Biochemist: The target is the cellobiose-specific IIB component of a Bacillaceae phosphotransferase system: MKRILLACSAGMSTSMVVSKMKKAAETLGEEYYIYAIPEGAIEEELQAHHDEVVVIMLGPQVRFARRATEKRAAPYGIPVDVMDVRLYGTADGEKLLQKALQLAKQRQ

The starting design is an 80-residue minibinder: MRRRRRRRLRRRLFRRFLRVYRRLLRLIRRSRSDSSHEPGLFAFHDFLAVLRQFLSGSMSLERVAGFLEYYEEWLRIFEN

Structure prediction before any mutation:
Amino acid sequence: MKRILLACSAGMSTSMVVSKMKKAAETLGEEYYIYAIPEGAIEEELQAHHDEVVVIMLGPQVRFARRATEKRAAPYGIPVDVMDVRLYGTADGEKLLQKALQLAKQRQ
Amino acid sequence: MRRRRRRRLRRRLFRRFLRVYRRLLRLIRRSRSDSSHEPGLFAFHDFLAVLRQFLSGSMSLERVAGFLEYYEEWLRIFEN
Repeated sequence: MKRILLACSAGMSTSMVVSKMKKAAETLGEEYYIYAIPEGAIEEELQAHHDEVVVIMLGPQVRFARRATEKRAAPYGIPVDVMDVRLYGTADGEKLLQKALQLAKQRQ
Repeated sequence: MRRRRRRRLRRRLFRRFLRVYRRLLRLIRRSRSDSSHEPGLFAFHDFLAVLRQFLSGSMSLERVAGFLEYYEEWLRIFEN
């Protein structure tokens, strides 16, 4: 199963974003494992699941980690982006999912 | 980083936290008088968790600054 990896500082906002993205994925009829981990856990997660991870979406509160995350993901060809503050703040799961899938397609 | 510069940075970050705290609290008070669903409550709870980590010293100042930049940008978007 393809994985959409969110990396944030975990919290109520992140849980809401995951829930809304899952709902949007159901509407598209596509199966994705959408989940969030702490930003510091990315390296271990990629070691275990890089075959399945198709995109990494960083929460805006951990945007400082973008370059390091790109370096860690580069050997696996996994794209990395920072979620837009407005979309994250409103938990716009549909647009966030669309951006995640767009990035995943670009890295084929 | 030298100890003196680190203490000045920490004090500046604390003042920014206080300003964000007051702005978030005002936003939440306004939304409680309205029946609409407001994301401000989630932002406030998440912010309090970050503030506790900052005060306890369990979070690097780089991460603290990153969180503050996020909340300041969030407020610029949603405060009005």

Where do they meet?

Structural biologist: The binder's second helix lies against target Gly11, Met12, Ser13 and Met16. Its third covers target Ser9, Glu39, the stretch from Pro60 to Phe64, and a helical patch from Val85 to Thr90. All structures and effects here are computed, not measured. Each mutant is compared with the incumbent, the best design so far.

Biochemist: Characterise asparagine in place of binder Asp46, with arginine in place of Glu73.

Structural biologist: Asp46 touches target Gly11 and hydrogen-bonds to Ser13 and the backbone of Met12 and Ser13. Glu73 pairs with target Arg63 and touches Val85. Predicted binding suffers badly, and no reliable pose emerges. Asparagine may lack the charge those backbone amides favor, while arginine would face a like charge.

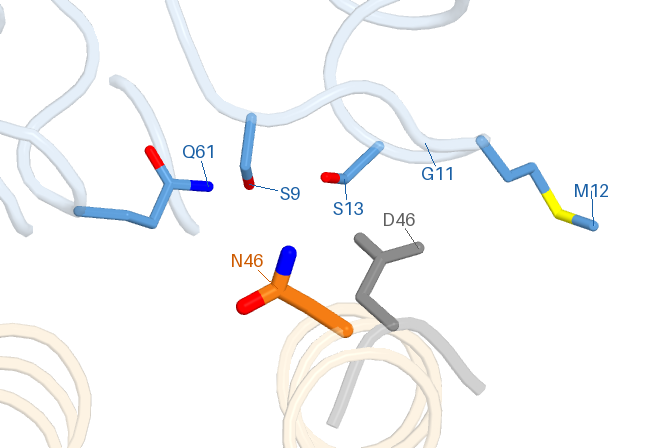
Asparagine in place of Asp46 near target Gly11, Met12 and Ser13, with the old side chain gray, the new one orange and target residues blue. Throughout, dashed lines are the polar contacts of just the one model drawn; the text follows the consensus of the predictions, so the two can differ.

Biochemist: What follows from isoleucine in place of Tyr70 and glutamine in place of Phe78?

Structural biologist: Tyr70 nestles among target Pro60, Gln61, Val85 and Tyr88; Phe78 lies on Arg86, Gly89 and Thr90. Probably much weaker engagement. The binder's placement becomes uncertain, perhaps because two broad rings are lost together.

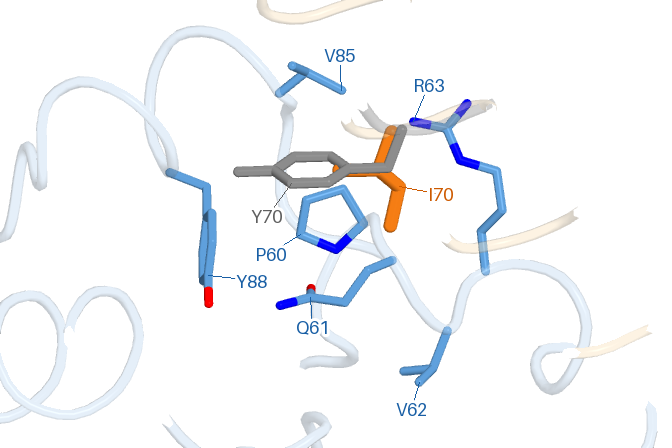
Isoleucine in place of Tyr70, overlaid on the earlier pose near target Pro60, Gln61, Val85 and Tyr88.

Biochemist: With histidine in place of Tyr70 and tryptophan in place of Ile77, does binding drop?

Structural biologist: Ile77 rests on target Val85 and Arg86, next to Tyr70's pocket. Yes, predicted binding drops steeply, with no dependable pose. Histidine may be too small and polar, or tryptophan too bulky.

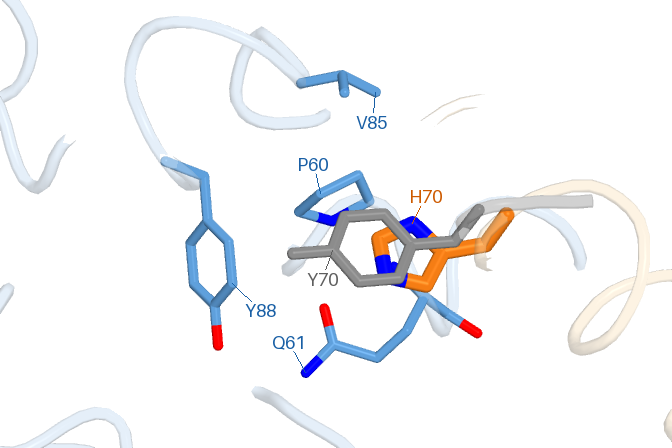
Histidine in place of Tyr70 beside target Pro60, Gln61, Val85 and Tyr88.

Biochemist: Classify isoleucine in place of Glu62, with alanine in place of Ile77.

Structural biologist: Glu62 has no lasting target contact, whereas Ile77 covers target Val85 and Arg86. Predicted binding is decreased, and the pose is doubtful. Alanine plausibly leaves that patch bare, though either mutation could contribute.

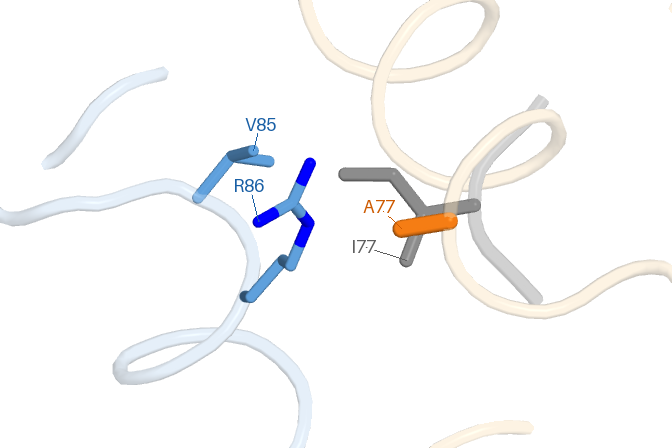
Alanine in place of Ile77 beside target Val85 and Arg86.

Biochemist: Would glutamine in place of Phe42 and isoleucine in place of Asp46 hurt?

Structural biologist: Phe42 leans on target Met12 and Met16, beside Asp46's hydrogen bonds. Yes, the pair is predicted to hurt greatly, leaving no trustworthy pose. The chemistry looks reversed: a polar group meets methionines, and a hydrocarbon meets hydrogen-bond donors.

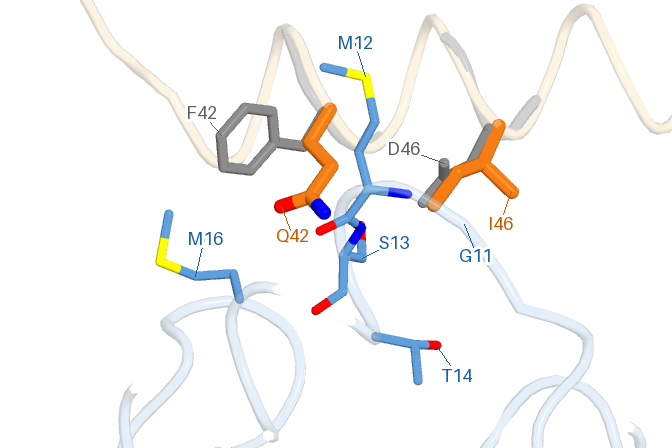
Isoleucine in place of Asp46 and glutamine in place of Phe42, overlaid on the earlier pose near target Gly11, Met12, Ser13 and Met16.

Biochemist: Characterise isoleucine in place of Glu62, with phenylalanine in place of binder Arg63.

Structural biologist: Glu62 holds nothing steadily, but the binder's Arg63 forms a salt bridge with target Glu39 and touches Phe64. Binding is predicted to suffer. The new ring keeps the Phe64 contact without the bridge, and Ile62 finds no partner. Both mutants carrying Ile62 fare worse, so the lost bridge need not be the cause.

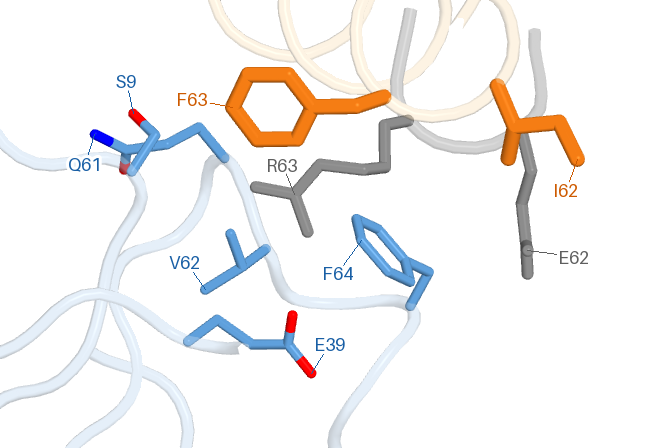
Phenylalanine in place of binder Arg63 and isoleucine in place of Glu62, near target Glu39 and Phe64.

Biochemist: What do you expect from alanine in place of Phe42 and aspartate in place of Glu73?

Structural biologist: Phe42 spans target Met12 and Met16; Glu73 meets target Arg63 and Val85. Probably no change in engagement. The Met16 and Val85 contacts at these positions go, but Ala42 still touches Met12, as Asp46 now does, and Asp73 keeps the salt bridge. The ring at 42 seems dispensable.

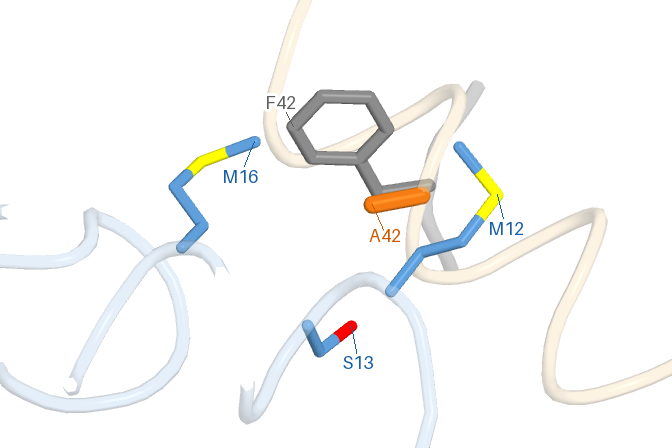
Alanine in place of Phe42 near target Met12, Ser13 and Met16.

Biochemist: With methionine in place of Pro39 and valine in place of Phe42, does binding drop?

Structural biologist: Pro39 only grazes target Gly89, while Phe42 covers the two methionines. No, predicted binding climbs, making this the incumbent. Val42 keeps both methionines and adds Ser13, Met39 brushes Gly89 and Thr90, and binder Trp74 now reaches Val85. A compact side chain may seat the helix better, or losing proline may help; their shares are unknown.

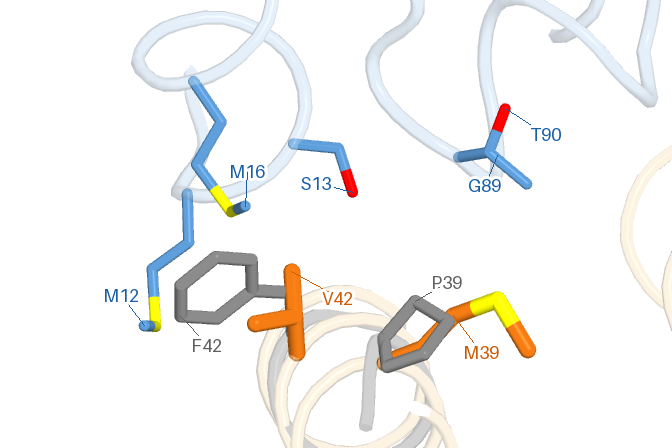
Valine in place of Phe42 and methionine in place of Pro39, with target Met12, Ser13, Met16, Gly89 and Thr90.

Biochemist: Classify asparagine in place of Asp46, with glycine in place of Phe67.

Structural biologist: Asp46 still grips target Gly11 through Ser13, and Phe67 rests on Ser9 and Gln61. Sharply decreased in the prediction, with no settled pose. Suspicion again falls on losing aspartate, although glycine may also loosen the helix.

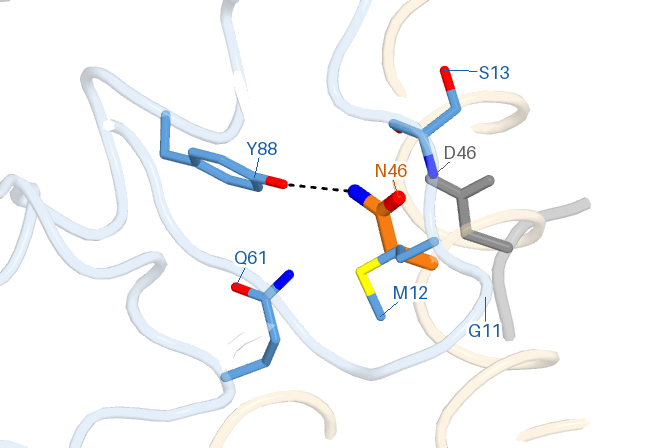
Asparagine in place of Asp46 near target Gly11, Met12 and Ser13.

Biochemist: Would isoleucine in place of His45 and asparagine in place of Tyr70 hurt?

Structural biologist: His45 touches target Met12, and Tyr70 fills the pocket by Pro60. Yes, they are predicted to hurt severely, and the pose is unresolved. Asparagine is probably too short and polar there; His45's part is unclear.

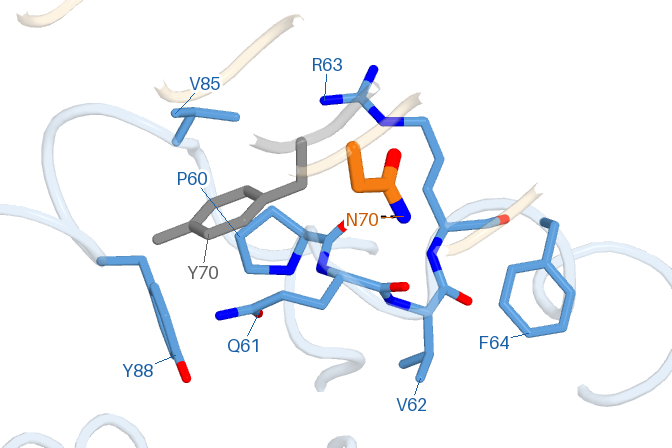
Asparagine in place of Tyr70 near target Pro60, Gln61, Val85 and Tyr88.

Biochemist: Characterise aspartate in place of Tyr70, with glutamine in place of Glu73.

Structural biologist: Both original residues touch target Val85, and Glu73 pairs with target Arg63. Modelled binding suffers heavily, without a credible pose. The mutant would put a charge in a largely nonpolar pocket while neutralising the salt bridge.

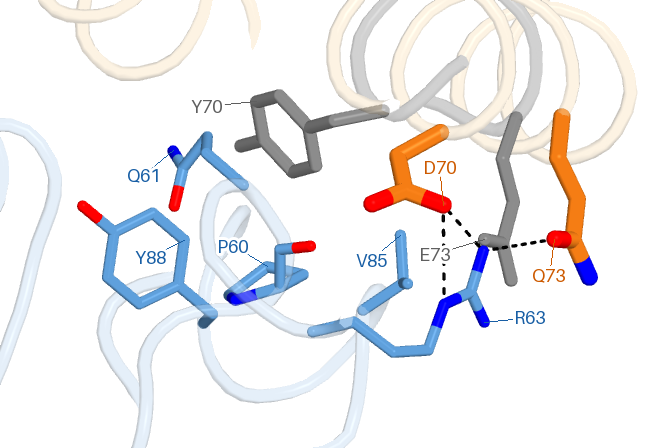
Aspartate in place of Tyr70 and glutamine in place of Glu73, near target Pro60, Arg63, Val85 and Tyr88.

Biochemist: What follows from tyrosine in place of Phe67 and methionine in place of Tyr70?

Structural biologist: The original rings flank target Gln61, with Phe67 also on Ser9. Probably far weaker engagement, and no clear placement. Flexible methionine may be a poor substitute for a flat ring, or the added hydroxyl at 67 may not fit.

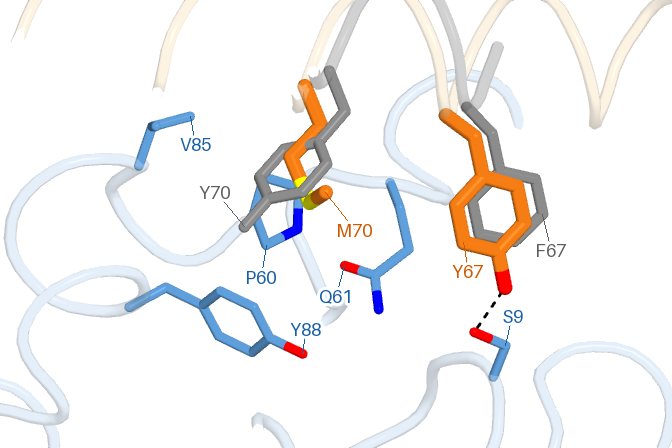
Methionine in place of Tyr70 and tyrosine in place of Phe67, near target Ser9, Pro60, Gln61 and Tyr88.

Biochemist: With methionine in place of binder Arg63 and histidine in place of Gly66, does binding drop?

Structural biologist: That arginine meets target Glu39 and Phe64; Gly66 just skims Gln61. No, predicted binding holds steady, and the incumbent stays. The bridge disappears, but both new residues touch Phe64, and binder Met39 settles on Gly89. Added packing may offset the loss, or the bridge may matter little.

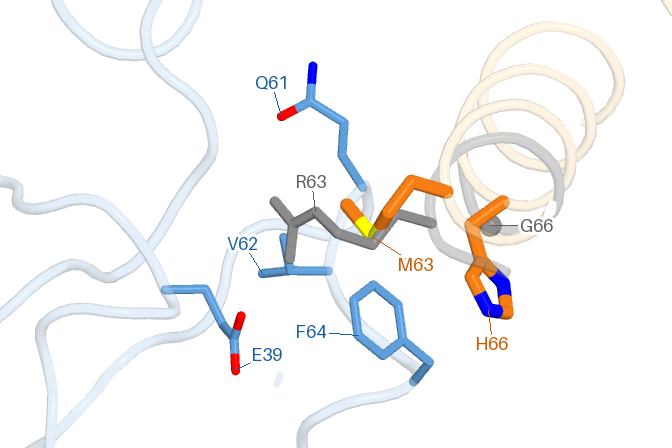
Methionine in place of binder Arg63 and histidine in place of Gly66, near target Glu39, Gln61 and Phe64.

Biochemist: Classify histidine in place of Gly66, with isoleucine in place of Phe67.

Structural biologist: Gly66 is barely in reach of target Gln61, while Phe67 lies on it and Ser9. Increased, by prediction, so this becomes the incumbent. His66 meets Phe64, Met39 settles on Gly89, and Ile67 scarcely reaches Gln61. Histidine's packing, with the Glu39 bridge now retained, could explain the gain, but isoleucine may contribute too.

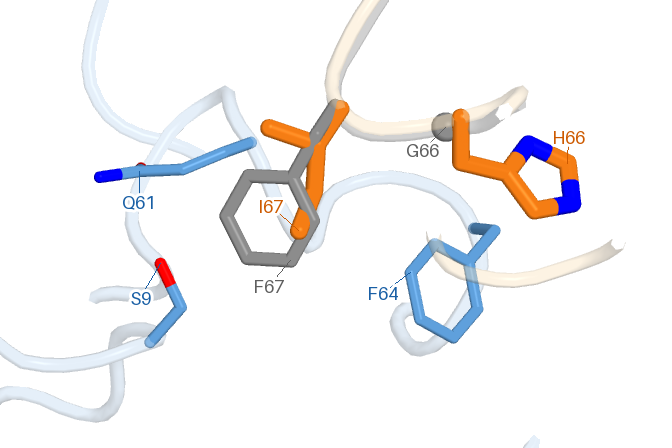
Isoleucine in place of Phe67 and histidine in place of Gly66, with target Ser9, Gln61 and Phe64.

Biochemist: Would alanine in place of Val42 and phenylalanine in place of Tyr70 hurt?

Structural biologist: Val42 touches target Met12, Ser13 and Met16; Tyr70 touches Pro60, Gln61, Val85 and Tyr88. No, likely no real effect. Phe70 keeps its neighbors except Val85, which Trp74 also loses. Ala42 gives up Met16, but binder Glu38 and Met39 reach it instead. The ring at 70 apparently matters more than its hydroxyl.

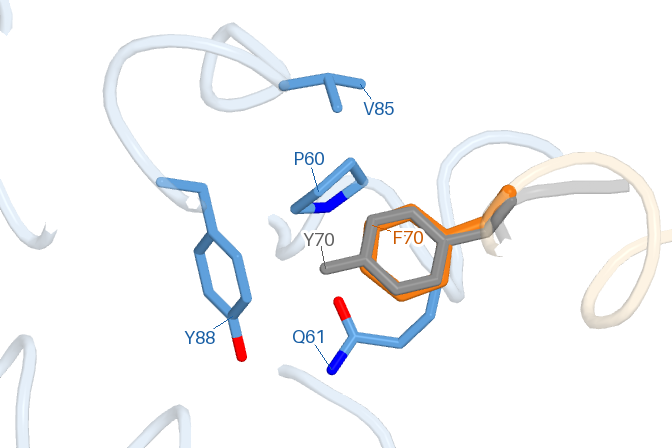
Phenylalanine in place of Tyr70 beside target Pro60, Gln61, Val85 and Tyr88.

Biochemist: Characterise histidine in place of Met39, with glutamine in place of Ile67.

Structural biologist: Met39 sits on target Gly89, and Ile67 grazes Gln61. Predicted binding is essentially unaltered. His39 shifts to Thr90, and Gln67 touches Gln61 and hydrogen-bonds to Ser9, while Trp74 loses Val85. The new hydrogen bond may merely repay the cost of shedding water.

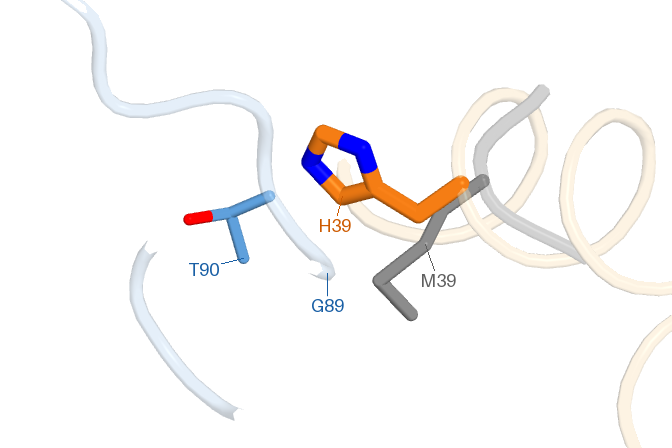
Histidine in place of Met39 beside target Gly89 and Thr90.

Biochemist: Which design comes out best overall?

Structural biologist: The incumbent carrying Met39, Val42, His66 and Ile67. Its predicted binding is far better than the start's, and its modelled interface is confident: MRRRRRRRLRRRLFRRFLRVYRRLLRLIRRSRSDSSHEMGLVAFHDFLAVLRQFLSGSMSLERVAHILEYYEEWLRIFEN

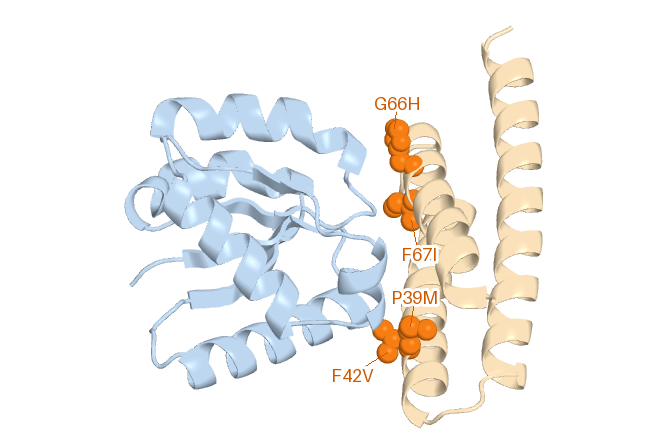
The final complex, with the target pale blue, the binder pale orange and side chains differing from the start as orange spheres.

Biochemist: So what does this target want?

Structural biologist: The predictions favor aspartate at binder position 46 for target Met12 and Ser13, tyrosine or phenylalanine at 70 for the Pro60 pocket, and an acid at 73 facing target Arg63. Compact valine at 42 suits the methionines, and His66 suits Phe64. The best design also keeps His45 on Met12, its own Arg63 against Glu39, and Trp74, Ile77 and Phe78 along the Val85 to Thr90 patch. Positions 39 and 67 tolerate some variety.

Because mutations come in pairs, individual blame is inferred. Still, the predictions argue against removing the charge at 46 or 73, losing the six-membered ring at 70, greatly resizing Ile77, or putting isoleucine at 62.